# Designing a minibinder for the ribonuclease YbeY

Oily side chains gain from being buried, while charged ones pay for it unless they find a partner. This site on the Pseudomonadota endoribonuclease YbeY mixes both kinds with exposed backbone, and a 78-residue minibinder has to accommodate all three.

The target: MATLEVVVQYALPRRGLPSAATLHRAARAAWRGTGRADVALRVVDADEGLELNRGFRGRDYATNVLSFPAPDLPPMAAGEPRYLGDIVLCAPVLAREAAEQGKSLRAHYSHMVVHGLLHLQGMDHQESGEAEAMEAVERSILAGLGYPDPYQTGSPARDPSAPATGTVPNA

The starting binder: MEIEEELKNFDSDFAHLELLKKNFIFINRIFKRLGFPHASIKLIKVEKKGEGKNRITLRVITDDGNEEEISFPITVYI

A model of the two together, with the target as the first chain:
């Protein structure tokens, strides 16, 4: 039986943040492998998010999610879960993005967890074909969880069908 | 004196090691897998290999004074 064991760490007060159960549900929905695996999810403040992004990506700002695949190490002992890696979620960035995009906090965190889980399982979005495939999988998983399409809400940068301004009535 | 100079040279790298210890359950799994559950760890360097791609080198000093150097990649996705 394929199972994903999830550890959730809150490195800041939990008030107002999605529950560990919400994050567990999103991570388990994104598990596509066989056998036993485990993953760590860590919710951090802006300072830790900045430190991690600067330290590992050379970027001097906190970003919404960082995914750290487990290093390739000698095989685990028989019967131990395969460790996938860690996913770091920056709470103040996610809160800001959810507000700006009109998304519930729960939906936005769940999207980021799903996104990170797919990365840990070897999916990438460096090439356009890979990006479309990964987004399709994300939409399908999130729909099964009851969340709206995250990419429709965050429409392509240039959306010529954007809501009409108040300039001319369109009868 | 030399010890203090090493610590100064690793200030940024020491912060990375503390981030690894603080943030990542996989560090404990790495050390368990390699047989160093009770070893001292000294960060030697972090080498940037591209955006989000790093190579970490650690010196592991066991309780009996044996020293090992291990190196592994850490790739970060957004």
């Amino acid at each position: 039986m394929a199972t994903l064991e999830v550890v959730v760490q809150y490195a800041l007060p939990r008030r107002g943040l999605p529950s560990a159960a919400t994050l567990h549900r999103a991570a388990r929905a994104a598990w596509r492998g066989t056998g036993r695996a485990d993953v760590a999810l860590r919710v951090v403040d802006a300072d830790e998010g900045l430190e991690l992004n600067r330290g590992f990506r050379g970027r001097d700002y906190a970003t919404n999610v960082l995914s750290f695949p487990a290093p390739d190490l000698p095989p685990m002992a028989a019967g131990e879960p395969r460790y996938l890696g860690d996913i770091v979620l920056c709470a103040p960035v996610l809160a800001r993005e959810a507000a700006e995009q009109g998304k519930s906090l729960r939906a936005h965190y769940s999207h980021m967890v799903v996104h990170g889980l797919l990365h840990l399982q070897g999916m990438d979005h460096q090439e356009s074909g890979e990006a479309e495939a990964m987004e399709a999988v994300e939409r399908s998983i999130l729909a099964g969880l009851g969340y709206p399409d995250p990419y429709q809400t965050g429409s392509p940068a240039r959306d010529p069908s954007a809501p009409a301004t108040g300039t001319v009535p369109n009868a | 004196m030399e010890i203090e100079e090493e610590l100064k040279n690793f200030d940024s790298d020491f912060a990375h090691l503390e981030l690894l210890k603080k943030n990542f359950i996989f560090i404990n799994r790495i050390f368990k897998r390699l047989g160093f559950p009770h070893a001292s760890i000294k960060l030697i360097k972090v080498e940037k290999k591209g955006e989000g791609k790093n190579r970490i080198t650690l010196r592991v000093i066991t309780d009996d004074g044996n020293e090992e150097e291990i190196s592994f990649p850490i790739t970060v996705y957004i």

Every structure and outcome here is computed by a model, not measured. Mutations always refer to the binder, and each mutant is built on and compared with the current lead.

## The second helix and the tail

The first mutant combines p.Asp11Lys, p.Leu19Met, p.Ile25Leu and p.Ile74Met. Binder Leu19 touches the target's Glu51 and Leu52, Ile25 its Val7 and Ala40, and Ile74 grazes its Phe68. The set appears beneficial to predicted binding and becomes the current lead. Met19 reaches the target's Phe56 and Met74 settles against its Phe68, so better nonpolar packing may be responsible.

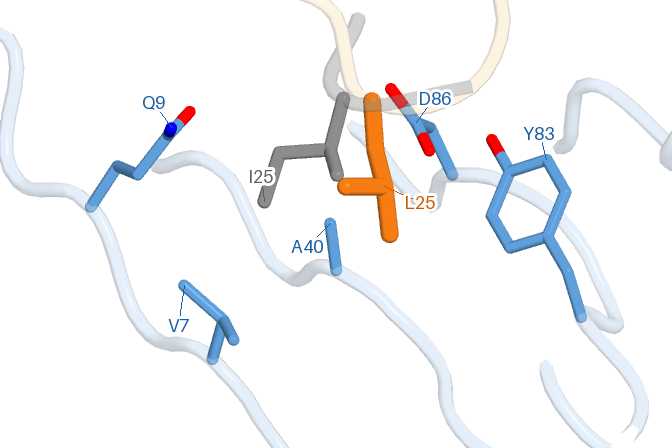
p.Ile25Leu near target Val7, Ala40 and Asp86, with the old side chain gray, the new one orange and target residues blue. Dashes in these pictures mark polar contacts in a single prediction; some don't hold up in repeat predictions, and the text doesn't count them.

Next come p.Asp13Gly, p.Leu25Val, p.Tyr77Lys and p.Ile78Gln. Binder Leu25 touches the target's Ala40, Tyr77 its Pro69 and His119, and Ile78 its Arg57. Should these be adopted, the target is expected to be held about equally tightly, so the lead stands. Lys77 trades the target's Pro69 for a salt bridge to its Asp124. The tail's backbone hydrogen bonds persist, perhaps explaining the tolerance.

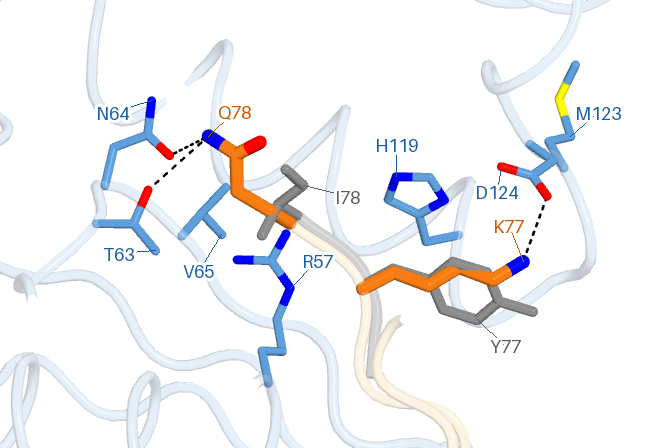
p.Ile78Gln and p.Tyr77Lys near target Thr63, His119 and Asp124.

Another mutant joins p.Tyr77Lys to p.Gly52Asn and p.Ile78Val, where Gly52 only brushes the target's Phe56 and Arg57. Modelled binding is roughly maintained. Asn52 hydrogen-bonds to the target's Arg57 and the Lys77 salt bridge returns, without net benefit.

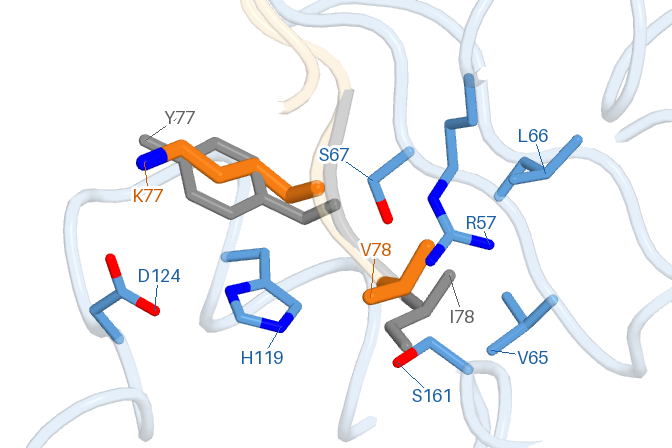
p.Ile78Val and p.Tyr77Lys near target Arg57, His119 and Asp124.

## The helix and strands along the nonpolar patch

p.Arg29Ser, p.Phe72Ile and p.Met74Leu replace a salt bridge to the target's Asp38 and contacts with its Pro71 and Phe68, respectively. They appear detrimental to predicted binding. Ser29 cannot form the bridge and Leu74 moves to the target's Phe56; either could contribute.

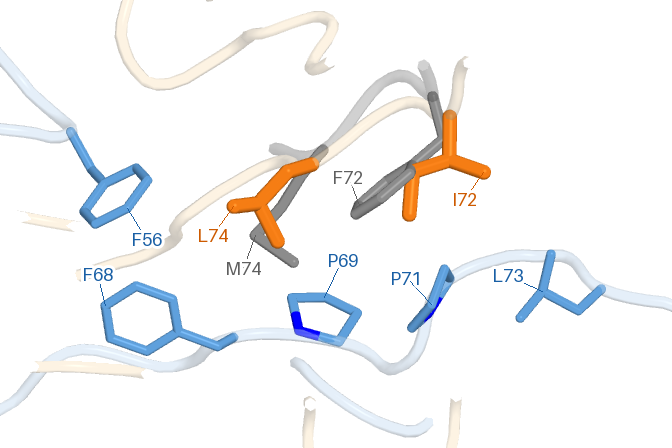
p.Met74Leu and p.Phe72Ile near target Phe56, Phe68 and Pro71.

p.Leu25Pro, p.Phe26Tyr, p.Arg29Lys and p.Phe72Tyr alter residues touching the target's Ala40, Tyr83, Asp38 and Pro71, in that order. The model expects a weaker hold. Lys29 keeps the salt bridge, but Pro25 has no backbone NH to donate and may strain the helix.

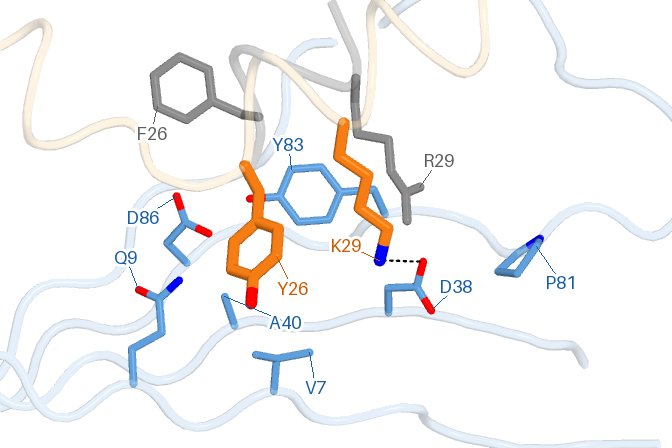
p.Phe26Tyr and p.Arg29Lys near target Asp38 and Tyr83.

Then come p.Lys22Phe, p.Phe26His and p.Val76Leu. Binder Lys22 skims the target's Arg42, Phe26 meets its Tyr83, and Val76 nestles among its Phe56, Arg57, Leu66 and Phe68. Predicted binding is sharply reduced. Although Phe22 gains contacts, Leu76 loses the target's Leu66, hinting at a pocket sized for valine.

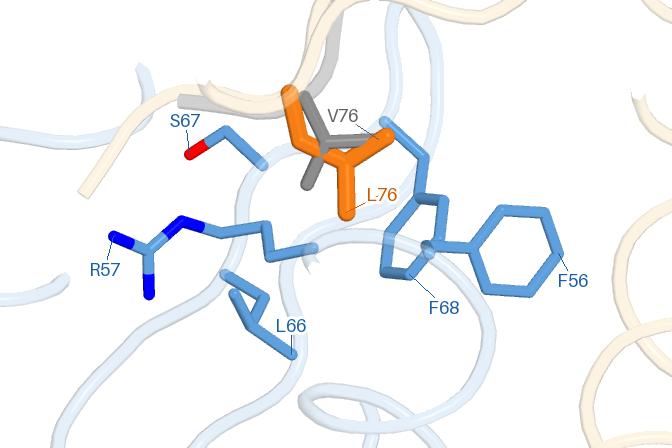
p.Val76Leu near target Phe56, Leu66 and Phe68.

p.Leu25Trp, p.Glu51Thr and p.Asn54Leu follow. Binder Leu25 lies on the target's Ala40, Glu51 has no steady partner, and Asn54 hydrogen-bonds to the backbone of its Phe56. The trio appears detrimental in the model. Leu54 cannot make that bond, a plausible cost, and Met74 leaves the target's Phe68.

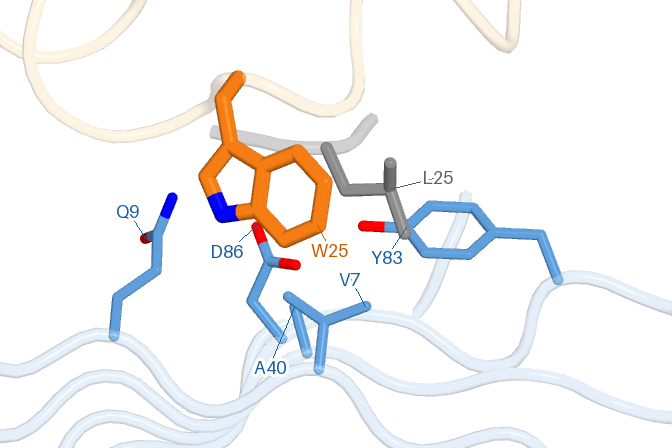
p.Leu25Trp near target Gln9, Ala40 and Asp86.

In p.Phe24Tyr, p.Phe26Tyr and p.Glu51Arg, the outgoing Phe24 rests on the target's Phe68 and Val88, and Phe26 on its Tyr83. A looser hold is predicted. The binder shifts and Tyr24 finds no lasting contact, perhaps because its hydroxyl suits that oily surface poorly.

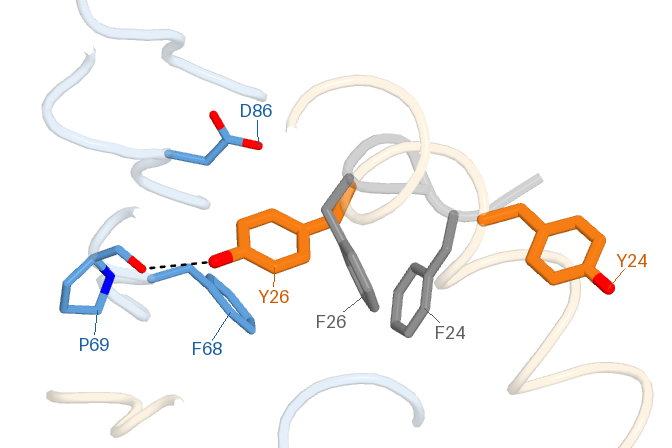
p.Phe26Tyr and p.Phe24Tyr near target Phe68 and Asp86, with the old binder overlaid on the new pose.

p.Phe24Arg, p.Glu51Asp and p.Phe72Val change the same ring at 24 and the one against the target's Pro71. Computed binding is reduced. The binder moves and Arg24 is left unpartnered, again suggesting that polarity is unwelcome there in this pose.

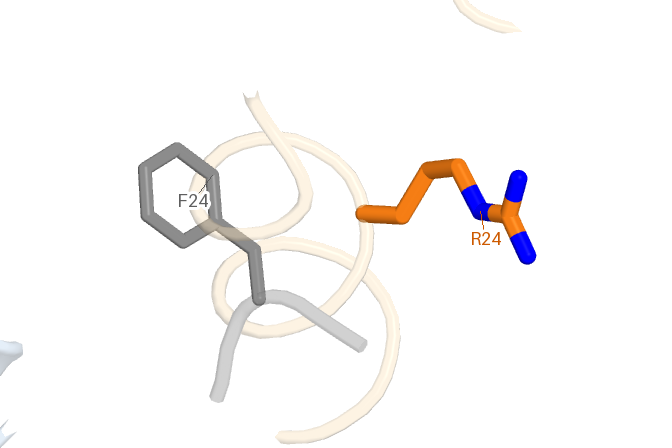
p.Phe24Arg with the old binder overlaid on the new pose and no target residue close enough to draw.

## The rim of the helix

p.Asn9Asp, p.Asn23Ser and p.Asn28Lys replace residues that do no more than graze the target, as Asn23 does at its Gln9. They appear beneficial to predicted binding and give a new lead. The binder resettles, placing Phe14 on the target's Leu52 and Phe56 and His16 on its Arg42, while Arg29 releases its Asp38. The mutated residues' own contacts do not explain the gain.

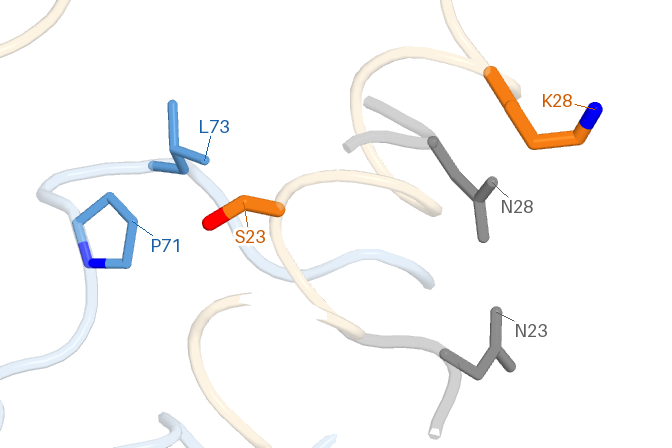
p.Asn23Ser and p.Asn28Lys near target Pro71 and Leu73, with the old binder overlaid on the new pose.

Next are p.Glu18Lys, p.Asn54Val and p.Met74Phe. Binder Glu18 now hydrogen-bonds to the target's Gln9 and Asp86, Asn54 still bonds to its Phe56 backbone, and Met74 touches its Phe56 and Phe68. The predicted hold is far weaker. The pose shifts, Lys18 disengages and Val54 lacks the hydrogen bond, losses that may compound.

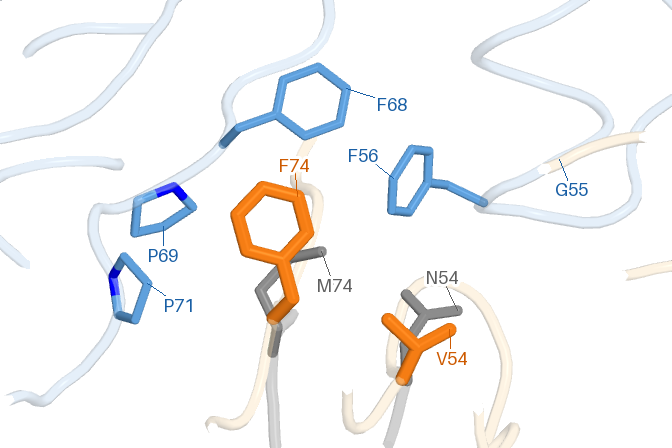
p.Met74Phe and p.Asn54Val near target Phe56 and Phe68.

p.His16Leu and p.Lys22Asp change residues lying on the target's Arg42 and Tyr83. Modelled binding is about maintained, and the lead is kept. As the binder shifts, Leu16 gains the target's Phe56 while Phe14 loses it, possibly an even trade.

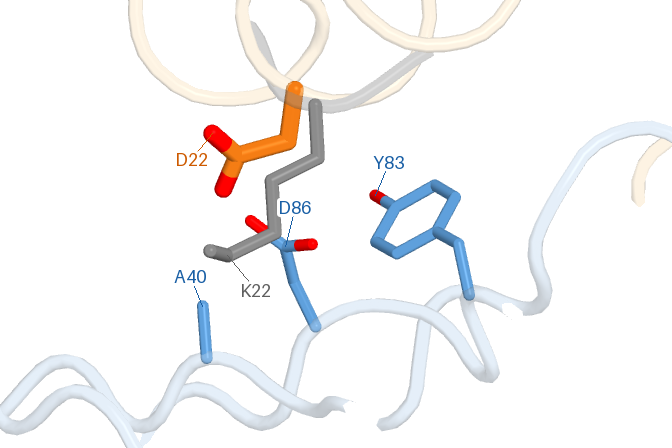
p.Lys22Asp near target Tyr83 and Asp86, with the old binder overlaid on the new pose.

p.Glu18Gln, p.Arg29His, p.Met74Ile and p.Ile78Val affect contacts with the target's Gln9, Met76, Phe68 and Arg57, respectively. They appear detrimental to computed binding. In a shifted pose, Gln18 loses its hydrogen bonds and Ile74 hardly reaches the target's phenylalanines. Methionine's length and flexibility may fit better at 74.

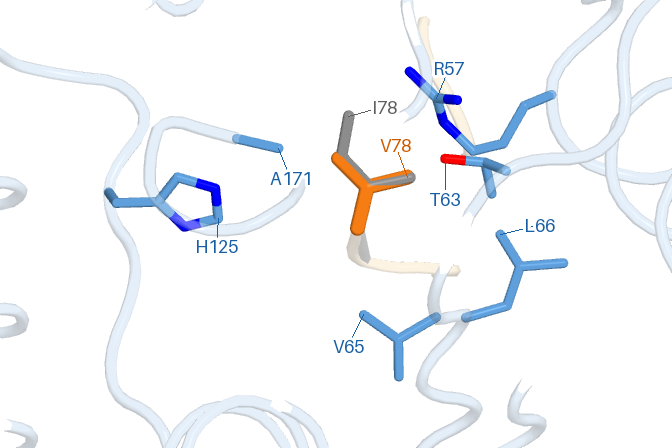
p.Ile78Val near target Arg57, Leu66 and His125.

## The helix beside the acidic residues

p.His16Leu, p.Glu18Arg and p.Tyr77Lys replace side chains touching the target's Arg42, Gln9 and Pro69. The target is expected to be held more weakly. Arg18 keeps a backbone bond to the target's Asp86 but loses its Gln9, while Lys22 pairs with its Asp38. The cause is unclear.

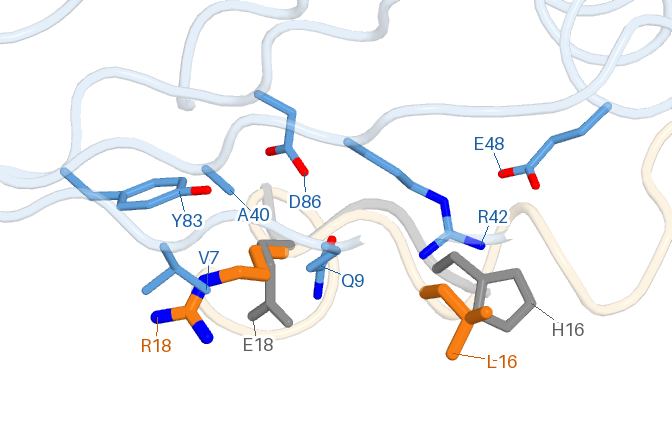
p.Glu18Arg and p.His16Leu near target Gln9, Arg42 and Asp86.

Then come p.Glu18Leu, p.Lys22Glu and p.Leu25Thr. Binder Glu18 and Lys22 both touch the target's Tyr83, while Leu25 is now off the interface. Predicted binding is reduced. Leu18 moves to the target's Phe56, and the backbone bonds from 18 and 19 to its Asp86 vanish, which may be the cost.

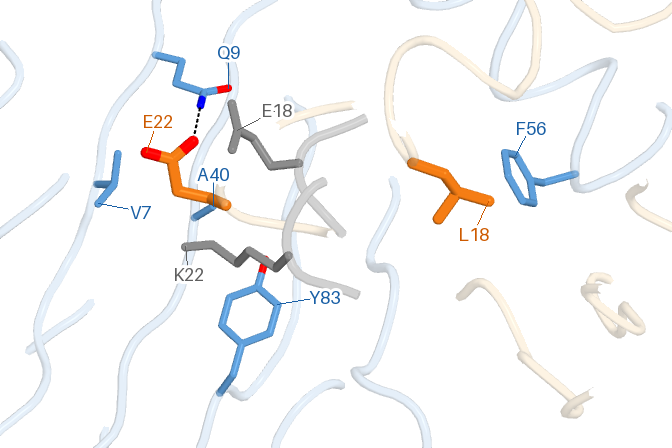
p.Glu18Leu and p.Lys22Glu near target Phe56 and Tyr83, with the old binder overlaid on the new pose.

p.Glu18Arg and p.Lys22Asp, at those same Tyr83-facing positions, now accompany p.Lys32Arg, where the old lysine has no steady contact. The combination appears beneficial in the model and takes the lead. Arg18 forms a salt bridge with the target's Asp38, and Met19 gains its Phe68. Neither p.Glu18Arg nor p.Lys22Asp brought a gain in other company, so removing Lys22 may free that acid for Arg18.

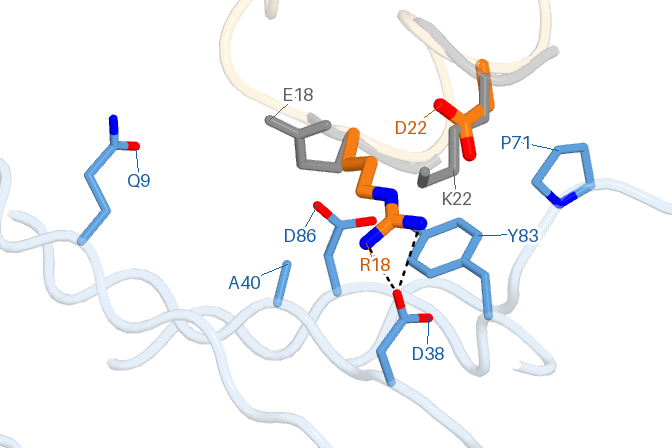
p.Glu18Arg and p.Lys22Asp near target Asp38, Tyr83 and Asp86.

p.Phe26Tyr and p.Asn54Gln change a ring now on the target's Leu73 and Pro74 and the amide bonded to its Phe56 backbone. A tighter hold is predicted, and both are kept. The binder shifts: Tyr26 meets the target's Pro71, Glu80 and Tyr83, Arg18 switches to its Glu48, and Gln54 retains the hydrogen bond. Earlier Tyr26 mutants fared worse, so any benefit from it probably depends on context.

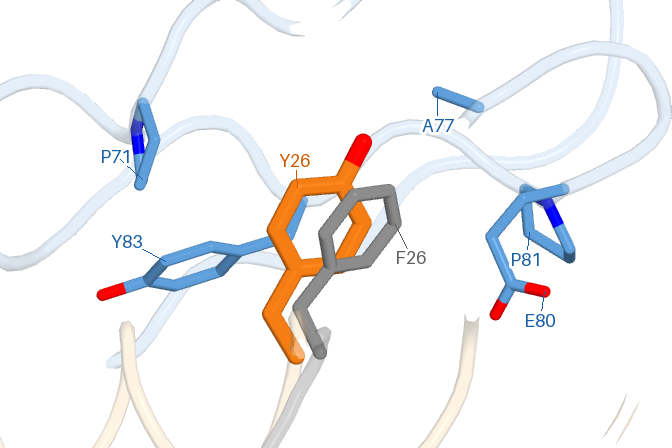
p.Phe26Tyr near target Pro71, Glu80 and Tyr83, with the old binder overlaid on the new pose.

## What YbeY asks of a binder

That last mutant is the best overall, predicted to bind far better than the start and with a confidently modelled interface.

Its sequence: MEIEEELKDFKSDFAHLRMLKDSFLYIKRIFRRLGFPHASIKLIKVEKKGEGKQRITLRVITDDGNEEEISFPMTVYI

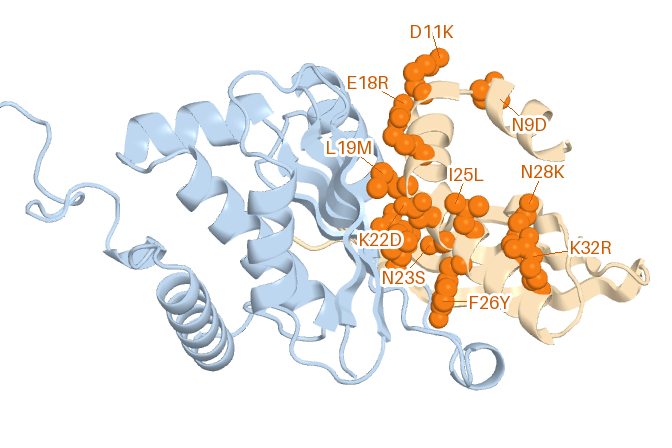
The final complex, with the target pale blue, the binder pale orange and side chains changed from the start as orange spheres.

Since the mutations came in groups, no single one has proven credit. The predictions favor covering the target's Leu52, Phe56, Leu66 and Phe68 with flexible methionines at binder positions 19 and 74 and a compact valine at 76. They favor aromatic rings at 26 and 72 against its Pro71, and an amide at 54 for its Phe56 backbone.

Binder arginines at 18, 29 and 33 suit the target's Glu48, Asp38 and Glu80, with an acid at 22 accompanying Arg18. The tail at 77 and 78 grips the target's Ser67, His115 and His119 through backbone bonds and tolerates some side-chain variety.

The predictions argue against proline within the helix, polar replacements for binder Phe24, nonpolar residues at 54 and extra bulk at 76. They also caution against assuming that an added salt bridge improves a design.